User: The target is a DUF538 family protein from Pentapetalae.

Target sequence: MAEKEGAIVKKGHEEGLKMALSLLEEYQLPAGLLPLADVIEVGFVKTTGYMWILQTKKVEHSFKMISKLVSYGAEITGYVEKKRIKKLKGVKAKELMLWPPVGDISVDDSPTGKIHFKSLAGITKTFPVEAFAAGQKGSRGATIKLSPCGGTSSTENCKSVDNMKSDNATATEL

Starting minibinder: NSEEELELFSSKEGRLLIESSIIYMREVKRNIRKNDGGISDEELRKYLKKILKDAFESPEELSEKEIDYIIDKVMNQ

Here is the predicted structure of the unmutated complex.
Amino acid sequence: MAEKEGAIVKKGHEEGLKMALSLLEEYQLPAGLLPLADVIEVGFVKTTGYMWILQTKKVEHSFKMISKLVSYGAEITGYVEKKRIKKLKGVKAKELMLWPPVGDISVDDSPTGKIHFKSLAGITKTFPVEAFAAGQKGSRGATIKLSPCGGTSSTENCKSVDNMKSDNATATEL
Amino acid sequence: NSEEELELFSSKEGRLLIESSIIYMREVKRNIRKNDGGISDEELRKYLKKILKDAFESPEELSEKEIDYIIDKVMNQ
């Protein structure tokens, strides 16, 4: 894989998760942005920013502050740069009953406190960065097996959440 | 293809899925035209169809008839 040449690779959950969190911090992205569960490996190519994450299975995580359900696949890839992940693959954010793939995540340079998720369709949804701080609920939603929000089963619903109040005309806030 | 022929209209979940898809795809159409006001209807339809297929966990969740129904509804808005 040419994209992986020169990568630093960490294998196993503890080392992989440490590396993923370290990358988020280094590139000024929120620490709770990638609520990974059983990590197999994480790799990063510093010269290009290419990152890949392998985990044993898909994780669906509910960000309670913004009432959003986001799916993190068994393989996630993207190009990390300061305050941004480009060409993101493996992440989908639920809209109504659909799961549009997210292609780009970016944090404003300052002081707005906003983070933007842009789907592959070009639609941008904007949220407060604090919704993605470490420890935000992730511990409960990340206990994974309990993905009541549409993981495997039982779901019931994240529908209480509301993406319906979208206001997309302006690079919307949540 | 009428609404009576689509299997998804015979269940509550299917109706919600079709309705959700129409709502989401109308927003996609508005965004595309905002960014490319000269796009032809033919090209827009092709692009909307691809985007709709990408927005499911499995590409087989909707039949081609259901996809065409949704896109027809979206194009007539």
């Amino acid at each position: 894989m040419a994209e992986k040449e020169g990568a630093i690779v960490k294998k196993g959950h503890e080392e992989g998760l440490k590396m993923a969190l370290s990358l988020l911090e280094e590139y000024q992205l929120p620490a709770g942005l990638l609520p990974l569960a059983d990590v197999i490996e994480v790799g990063f190519v510093k010269t290009t920013g290419y990152m890949w994450i392998l985990q044993t299975k898909k994780v669906e995580h509910s960000f309670k502050m913004i009432s959003k359900l986001v799916s993190y696949g068994a393989e996630i890839t993207g190009y990390v740069e300061k305050k941004r992940i480009k060409k993101l693959k493996g992440v989908k954010a639920k809209e109504l009953m659909l799961w549009p793939p997210v292609g780009d995540i970016s944090v404003d340079d300052s002081p707005t406190g906003k983070i933007h998720f842009k789907s592959l369709a070009g639609i941008t949804k904007t949220f407060p960065v604090e919704a993605f701080a470490a420890g935000q609920k992730g511990s409960r939603g990340a206990t994974i097996k309990l993905s009541p929000c549409g993981g495997t089963s039982s779901t019931e619903n994240c529908k209480s959440v509301d993406n319906m109040k979208s206001d997309n005309a302006t690079a919307t806030e949540l | 293809n009428s609404e009576e022929e689509l299997e998804l209209f015979s269940s509550k979940e299917g109706r919600l899925l079709i309705e959700s898809s129409i709502i989401y795809m109308r927003e996609v159409k508005r965004n595309i035209r905002k960014n490319d006001g000269g796009i032809s209807d033919e090209e827009l339809r092709k692009y909307l169809k691809k985007i709709l297929k990408d927005a499911f966990e499995s590409p087989e969740e909707l039949s081609e008839k259901e996809i065409d129904y949704i896109i027809d509804k979206v194009m007539n808005q």

All structures and changes in binding here are computed predictions, not laboratory measurements.

What happens when the binder has arginine in place of Glu27 and tyrosine in place of Ala55?

Reply: This mutant ranks far lower, and no reliable complex is predicted. Glu27 forms a salt bridge with target Lys125, which arginine could repel. Ala55 lies against target Leu98 and makes a backbone hydrogen bond with target Trp99, so tyrosine may be too bulky there. Either mutation could be responsible, and the starting design remains the parent.

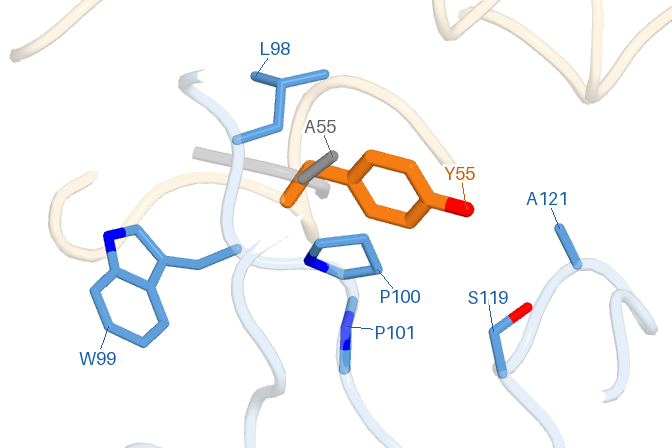
Tyrosine in place of Ala55 near target Leu98, Trp99 and Pro100, with the old side chain gray, the new one orange and target residues blue. In every panel, a dashed line is a polar contact in that particular model; the text goes by what most predictions agree on, which may be fewer bonds.

User: What about glutamate in place of Gly14?

Reply: It is predicted to bind more tightly and becomes the parent. Neither residue touches the target steadily, and binder Phe56 loses a backbone hydrogen bond to target Lys92, so the contacts don't explain the gain. Glutamate favors helices more than glycine does and may steady the first helix.

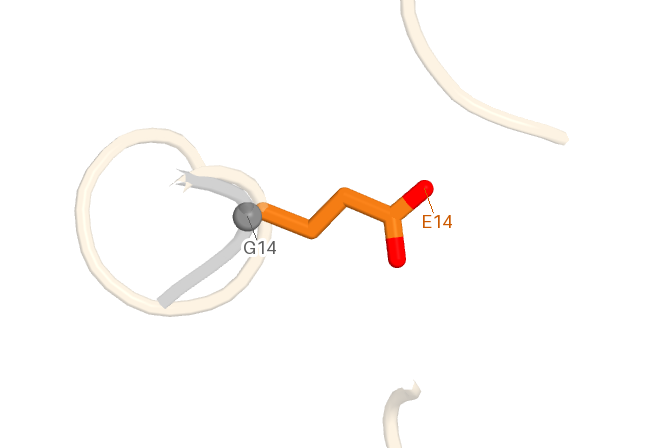
Glutamate in place of Gly14, with no target residue close enough to draw.

User: And histidine in place of Ile51, with asparagine in place of the binder's Glu60?

Reply: The pair ranks higher, and both are carried forward. In the second helix, His51 rests on target Ala121 as isoleucine did, while binder Asp54 gains contact with target Pro101. Loop position 60 has no steady contact before or after. These small shifts don't reveal which mutation helps.

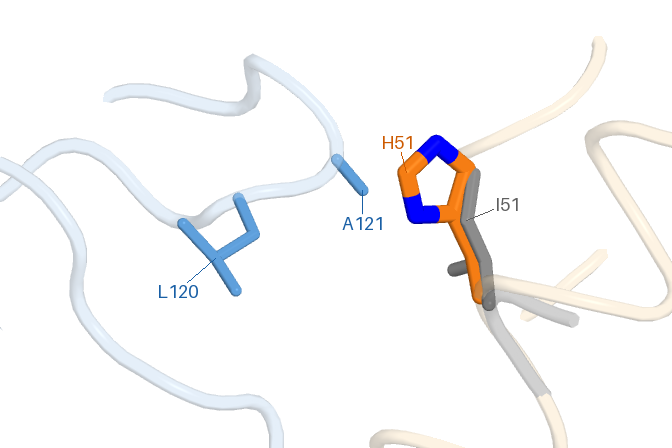
Histidine in place of Ile51, beside target Leu120 and Ala121.

User: How does it fare with arginine in place of Leu16, lysine in place of Asn35 and leucine in place of Asp54?

Reply: This mutant is expected to be a stronger binder and is the new parent. Arg16 keeps leucine's contact with target Met97. Unlike asparagine, Lys35 reaches the target, hydrogen bonding to the backbone of Gly122 despite the like charge of nearby Lys118. Leu54 stays on target Pro101, whose nonpolar ring plausibly suits it better than aspartate. Binder Tyr47 also gains a hydrogen bond to the backbone of target Ala121. No single mutation can take the credit.

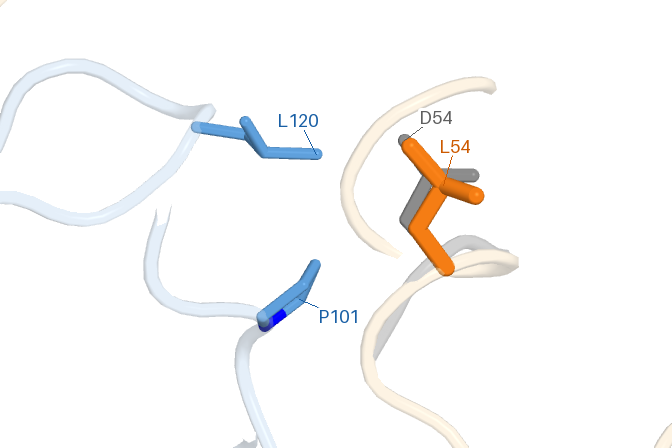
Leucine in place of Asp54, beside target Pro101 and Leu120.

User: What does methionine in place of Arg16 do?

Reply: The ranking is essentially unchanged, so the parent stays. Methionine lies against target Met97 just as arginine does, and binder Leu52 picks up contact with target Leu98. Arginine's charge appears dispensable here.

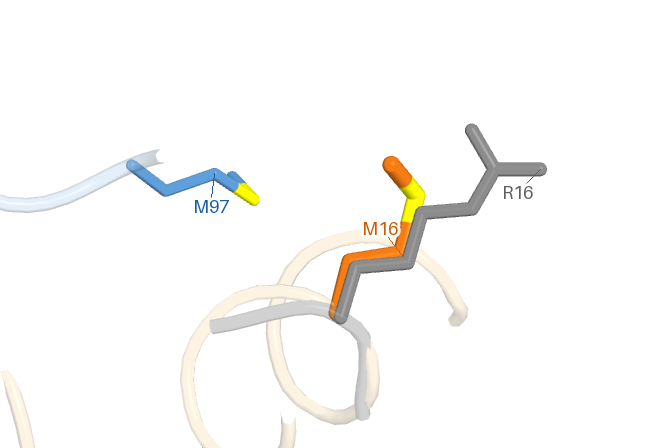
Methionine in place of Arg16, next to target Met97.

User: Suppose lysine goes in place of both Arg16 and Tyr24, and arginine in place of Glu27?

Reply: A much weaker binder is expected, with no dependable placement on the target, and the parent is kept. Lysine removes the Tyr24 ring that covers target Leu98, Pro100 and Ile123, while Arg27 again brings a positive charge toward target Lys125. Both seem likelier causes than the conservative swap beside target Met97, though none is isolated.

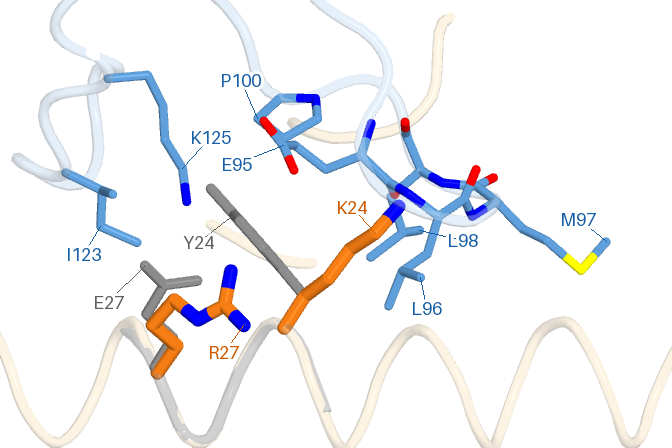
Lysine in place of Tyr24 and arginine in place of Glu27, laid onto the parent's pose near target Leu98, Pro100, Ile123 and Lys125.

User: And methionine in place of Arg16 with glutamine in place of Lys73?

Reply: Predicted binding is about the same, and neither is kept. Met16 preserves the contact with target Met97, and position 73, in the third helix, makes no steady contact with either side chain.

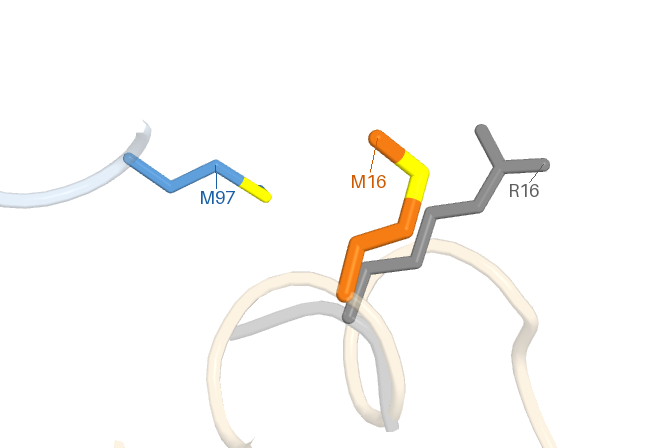
Methionine in place of Arg16, alongside target Met97.

User: What about glycine in place of Phe9?

Reply: It ranks level with the parent, which stays. This loop position has no lasting contact before or after, so the ring seems to contribute little to the interface.

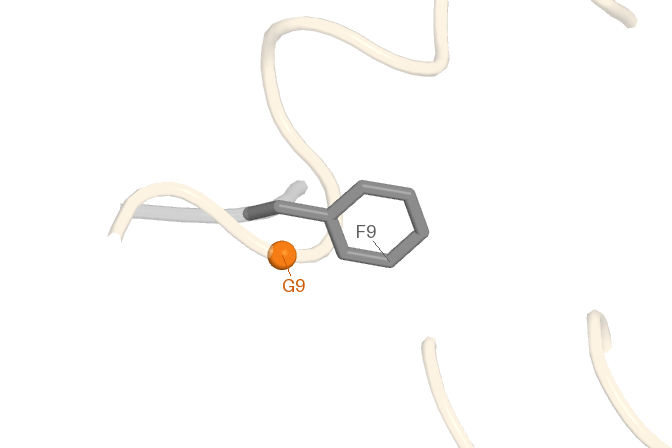
Glycine in place of Phe9, with no target residue within drawing range.

User: How about methionine in place of Arg16 and leucine in place of Met25?

Reply: Little changes in the ranking, so the parent stands. Met16 again meets target Met97, and binder Leu52 gains contact with target Leu98. Position 25 trades one nonpolar side chain for another without engaging the target.

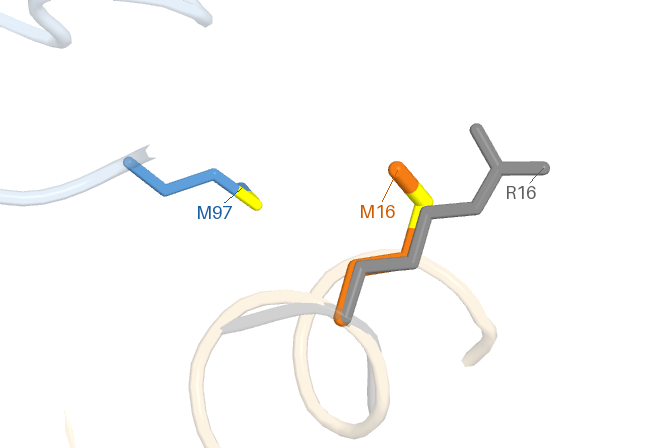
Methionine in place of Arg16 near target Met97, with the parent laid onto the new pose.

User: What comes of alanine in place of Arg16, lysine in place of Leu52 and valine in place of Ala55?

Reply: The mutant is predicted to bind far more weakly and is dropped. Ala16 only grazes target Met97, and Lys52 loses leucine's faint contact with target Leu98. Val55 lacks alanine's backbone hydrogen bond to target Trp99 and only brushes target Pro100. New hydrogen bonds from binder Ser20 and Tyr24 don't compensate, and Lys35, His51 and Leu54 all lose contacts. Branched valine may not fit where the backbones meet, although the other mutations could share the blame.

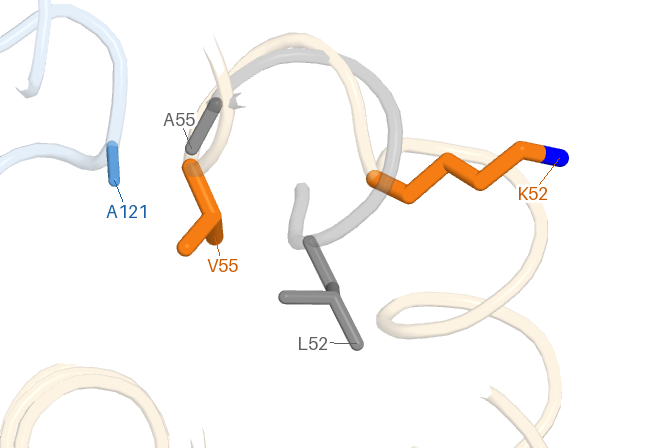
Valine in place of Ala55 and lysine in place of Leu52, with target Ala121 drawn and the parent laid onto the new pose.

User: And isoleucine in place of Arg16, glutamine in place of Glu27 and arginine in place of Lys35?

Reply: This one ranks about equal, and the parent is retained. Ile16 holds onto target Met97. Gln27 gives up the salt bridge, just skimming target Ile123 and Lys125, while Arg35 hydrogen bonds to the backbone of target Ala121 instead of Gly122. The salt bridge therefore seems not to be essential, at least in this combination.

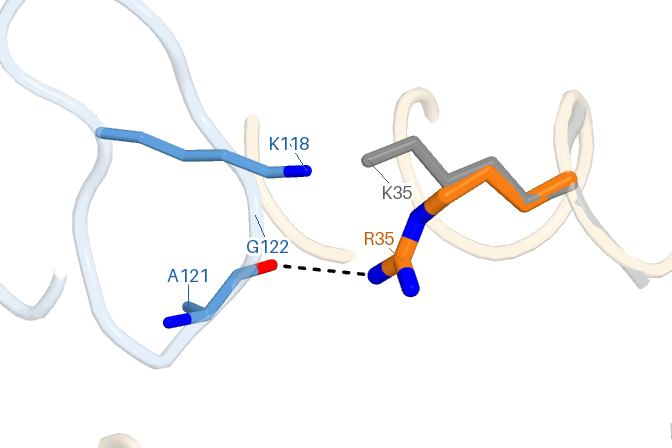
Arginine in place of Lys35, near target Lys118, Ala121 and Gly122.

User: What if arginine goes in place of both Lys46 and Lys49?

Reply: No real change in binding is predicted, so neither is adopted. Both second-helix positions keep their charge and stay clear of the target. Binder Tyr24 gains contact with target Glu95, and binder Leu52 with target Leu98, to no evident benefit.

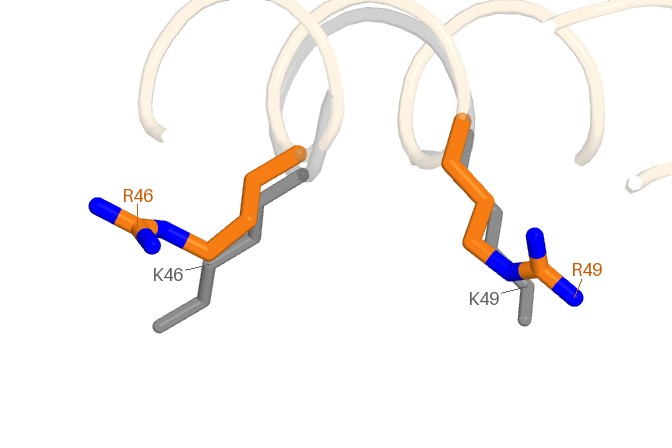
Arginine in place of Lys46 and Lys49, with no target residue near enough to show.

User: What about methionine in place of Arg16, histidine in place of Tyr24 and proline in place of Val28?

Reply: It ranks far below the parent, which stays. Met16 still touches target Met97 and is neutral alone, which points to the other two. His24 keeps target Leu98 and Pro100 but loses Ile123. Pro28 retains valine's contacts with target Ala121 and Ile123, but proline can distort a helix. That might explain why, further along, binder Asn31 loses target Ile123 and Lys35 loses its hydrogen bond.

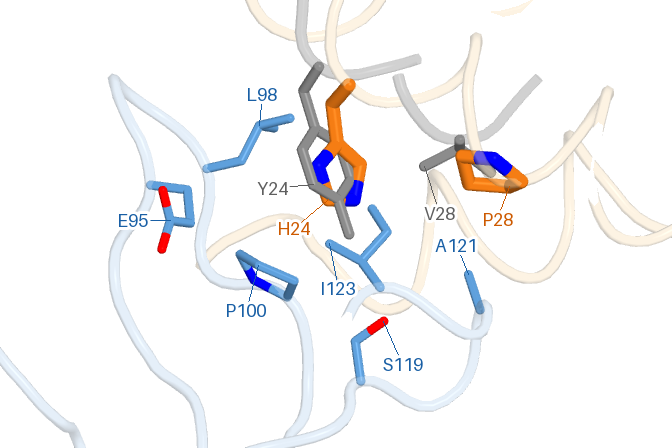
Histidine in place of Tyr24 and proline in place of Val28, near target Leu98, Pro100, Ala121 and Ile123.

User: And phenylalanine in place of Arg16, tyrosine in place of Leu17 and glutamate in place of Ser21?

Reply: Much weaker binding is predicted, with no trustworthy pose, so the parent is unchanged. Arg16 and Leu17 both lie against target Met97, and Ser21 lightly touches target Leu98. Two rings may crowd this nonpolar patch, and glutamate may put a charge against it, but their effects can't be separated.

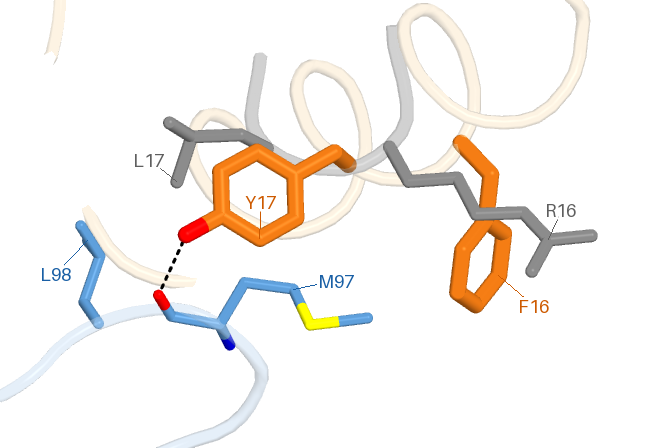
Tyrosine in place of Leu17 and phenylalanine in place of Arg16, near target Met97 and Leu98.

User: How does it do with glutamine in place of Glu27, asparagine in place of Leu54 and aspartate in place of Glu57?

Reply: This mutant ranks lower and is not kept. Gln27 stays on target Ile123 without the salt bridge to Lys125. Asn54 still meets target Pro101, but with a polar side chain. Asp57 preserves the salt bridge to target Lys58 and the contact with target Trp99, and no longer sits close to the like-charged target Glu60. Since Gln27 is tolerated in another combination, losing leucine is a plausible but unproven cause.

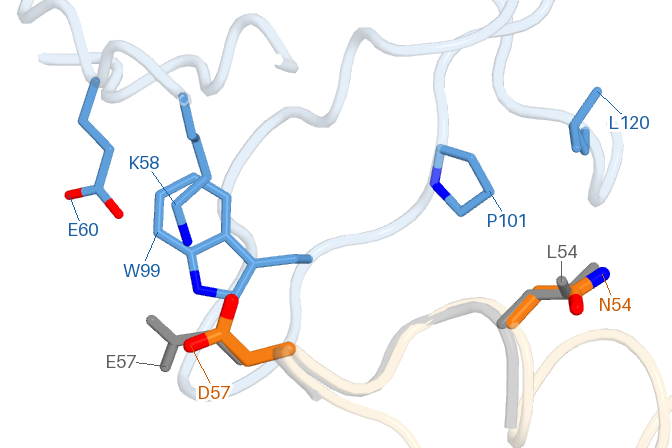
Aspartate in place of Glu57 and asparagine in place of Leu54, near target Lys58, Glu60, Trp99 and Pro101.

User: What about isoleucine in place of Glu3, lysine in place of Glu42 and arginine in place of Glu43?

Reply: The ranking holds steady, and so does the parent. None of these positions contacts the target consistently, before or after, which probably explains why such a large shift in charge matters so little.

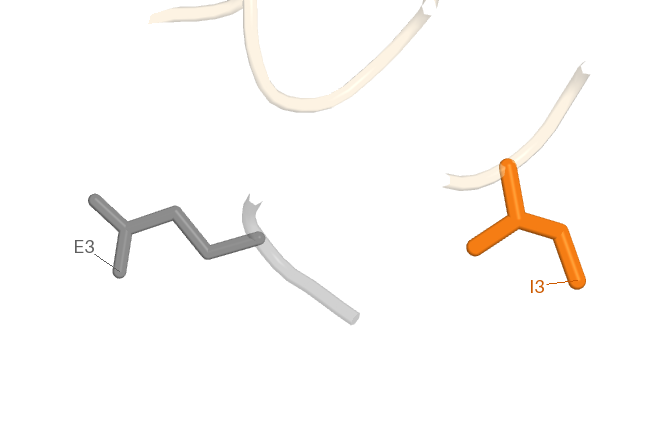
Isoleucine in place of Glu3, with the parent laid onto the new pose and no target residue close enough to draw.

User: And aspartate in place of both Glu13 and Leu17?

Reply: The pair is expected to make a far weaker binder and is discarded. Asp13 loses glutamate's slight contact with target Met97, and Asp17 only brushes target Met97 and Leu98. Further off, binder Ala55 loses target Pro100 and Glu57 loses target Trp99. A short, charged side chain probably replaces leucine poorly on this greasy surface, though Asp13 may contribute.

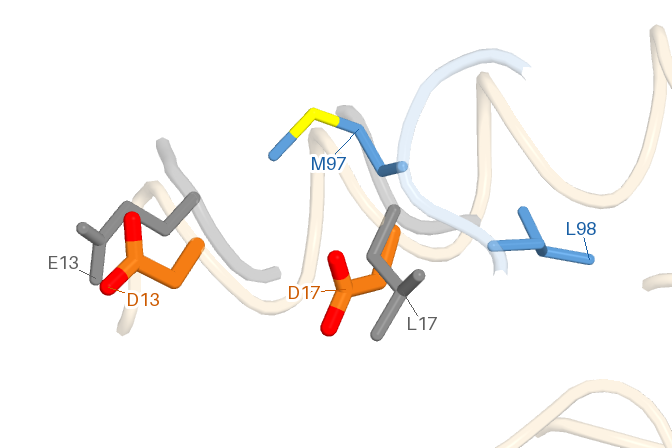
Aspartate in place of Leu17 and Glu13, near target Met97 and Leu98.

User: Which design is best overall, and what does this target want?

Reply: The best is the parent carrying Glu14, Arg16, Lys35, His51, Leu54 and Asn60. It ranks far higher than the start and has a confidently predicted interface.

Its sequence: NSEEELELFSSKEERRLIESSIIYMREVKRNIRKKDGGISDEELRKYLKKHLKLAFESPNELSEKEIDYIIDKVMNQ

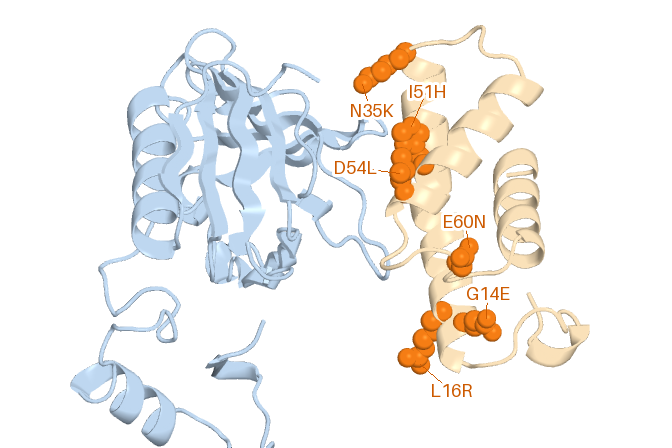
The whole final complex, with the target pale blue, the binder pale orange and the side chains that differ from the start as orange spheres.

The predictions favor nonpolar cover for the target loop from Leu96 to Pro101, supplied by binder Leu17, Ser20, Ile23, Tyr24, Leu54 and Phe56. Position 16 accepts arginine, methionine or isoleucine against target Met97. Small Ala55 seems to let the backbone pair with target Trp99, and acidic Glu57 meets target Lys58.

Along target Leu120 to Ile123, they favor packing from binder Tyr24, Val28 and His51, with Asn31, Lys35 and Tyr47 hydrogen bonding to the target backbone. Glu27 complements target Lys125, though glutamine can be tolerated. Away from the interface, glutamate is favored over glycine at helical position 14.

The mutations to avoid, all judged from combinations, are arginine at 27, larger side chains at 55, aspartate or tyrosine at 17, lysine or histidine at 24, proline at 28 and possibly asparagine at 54.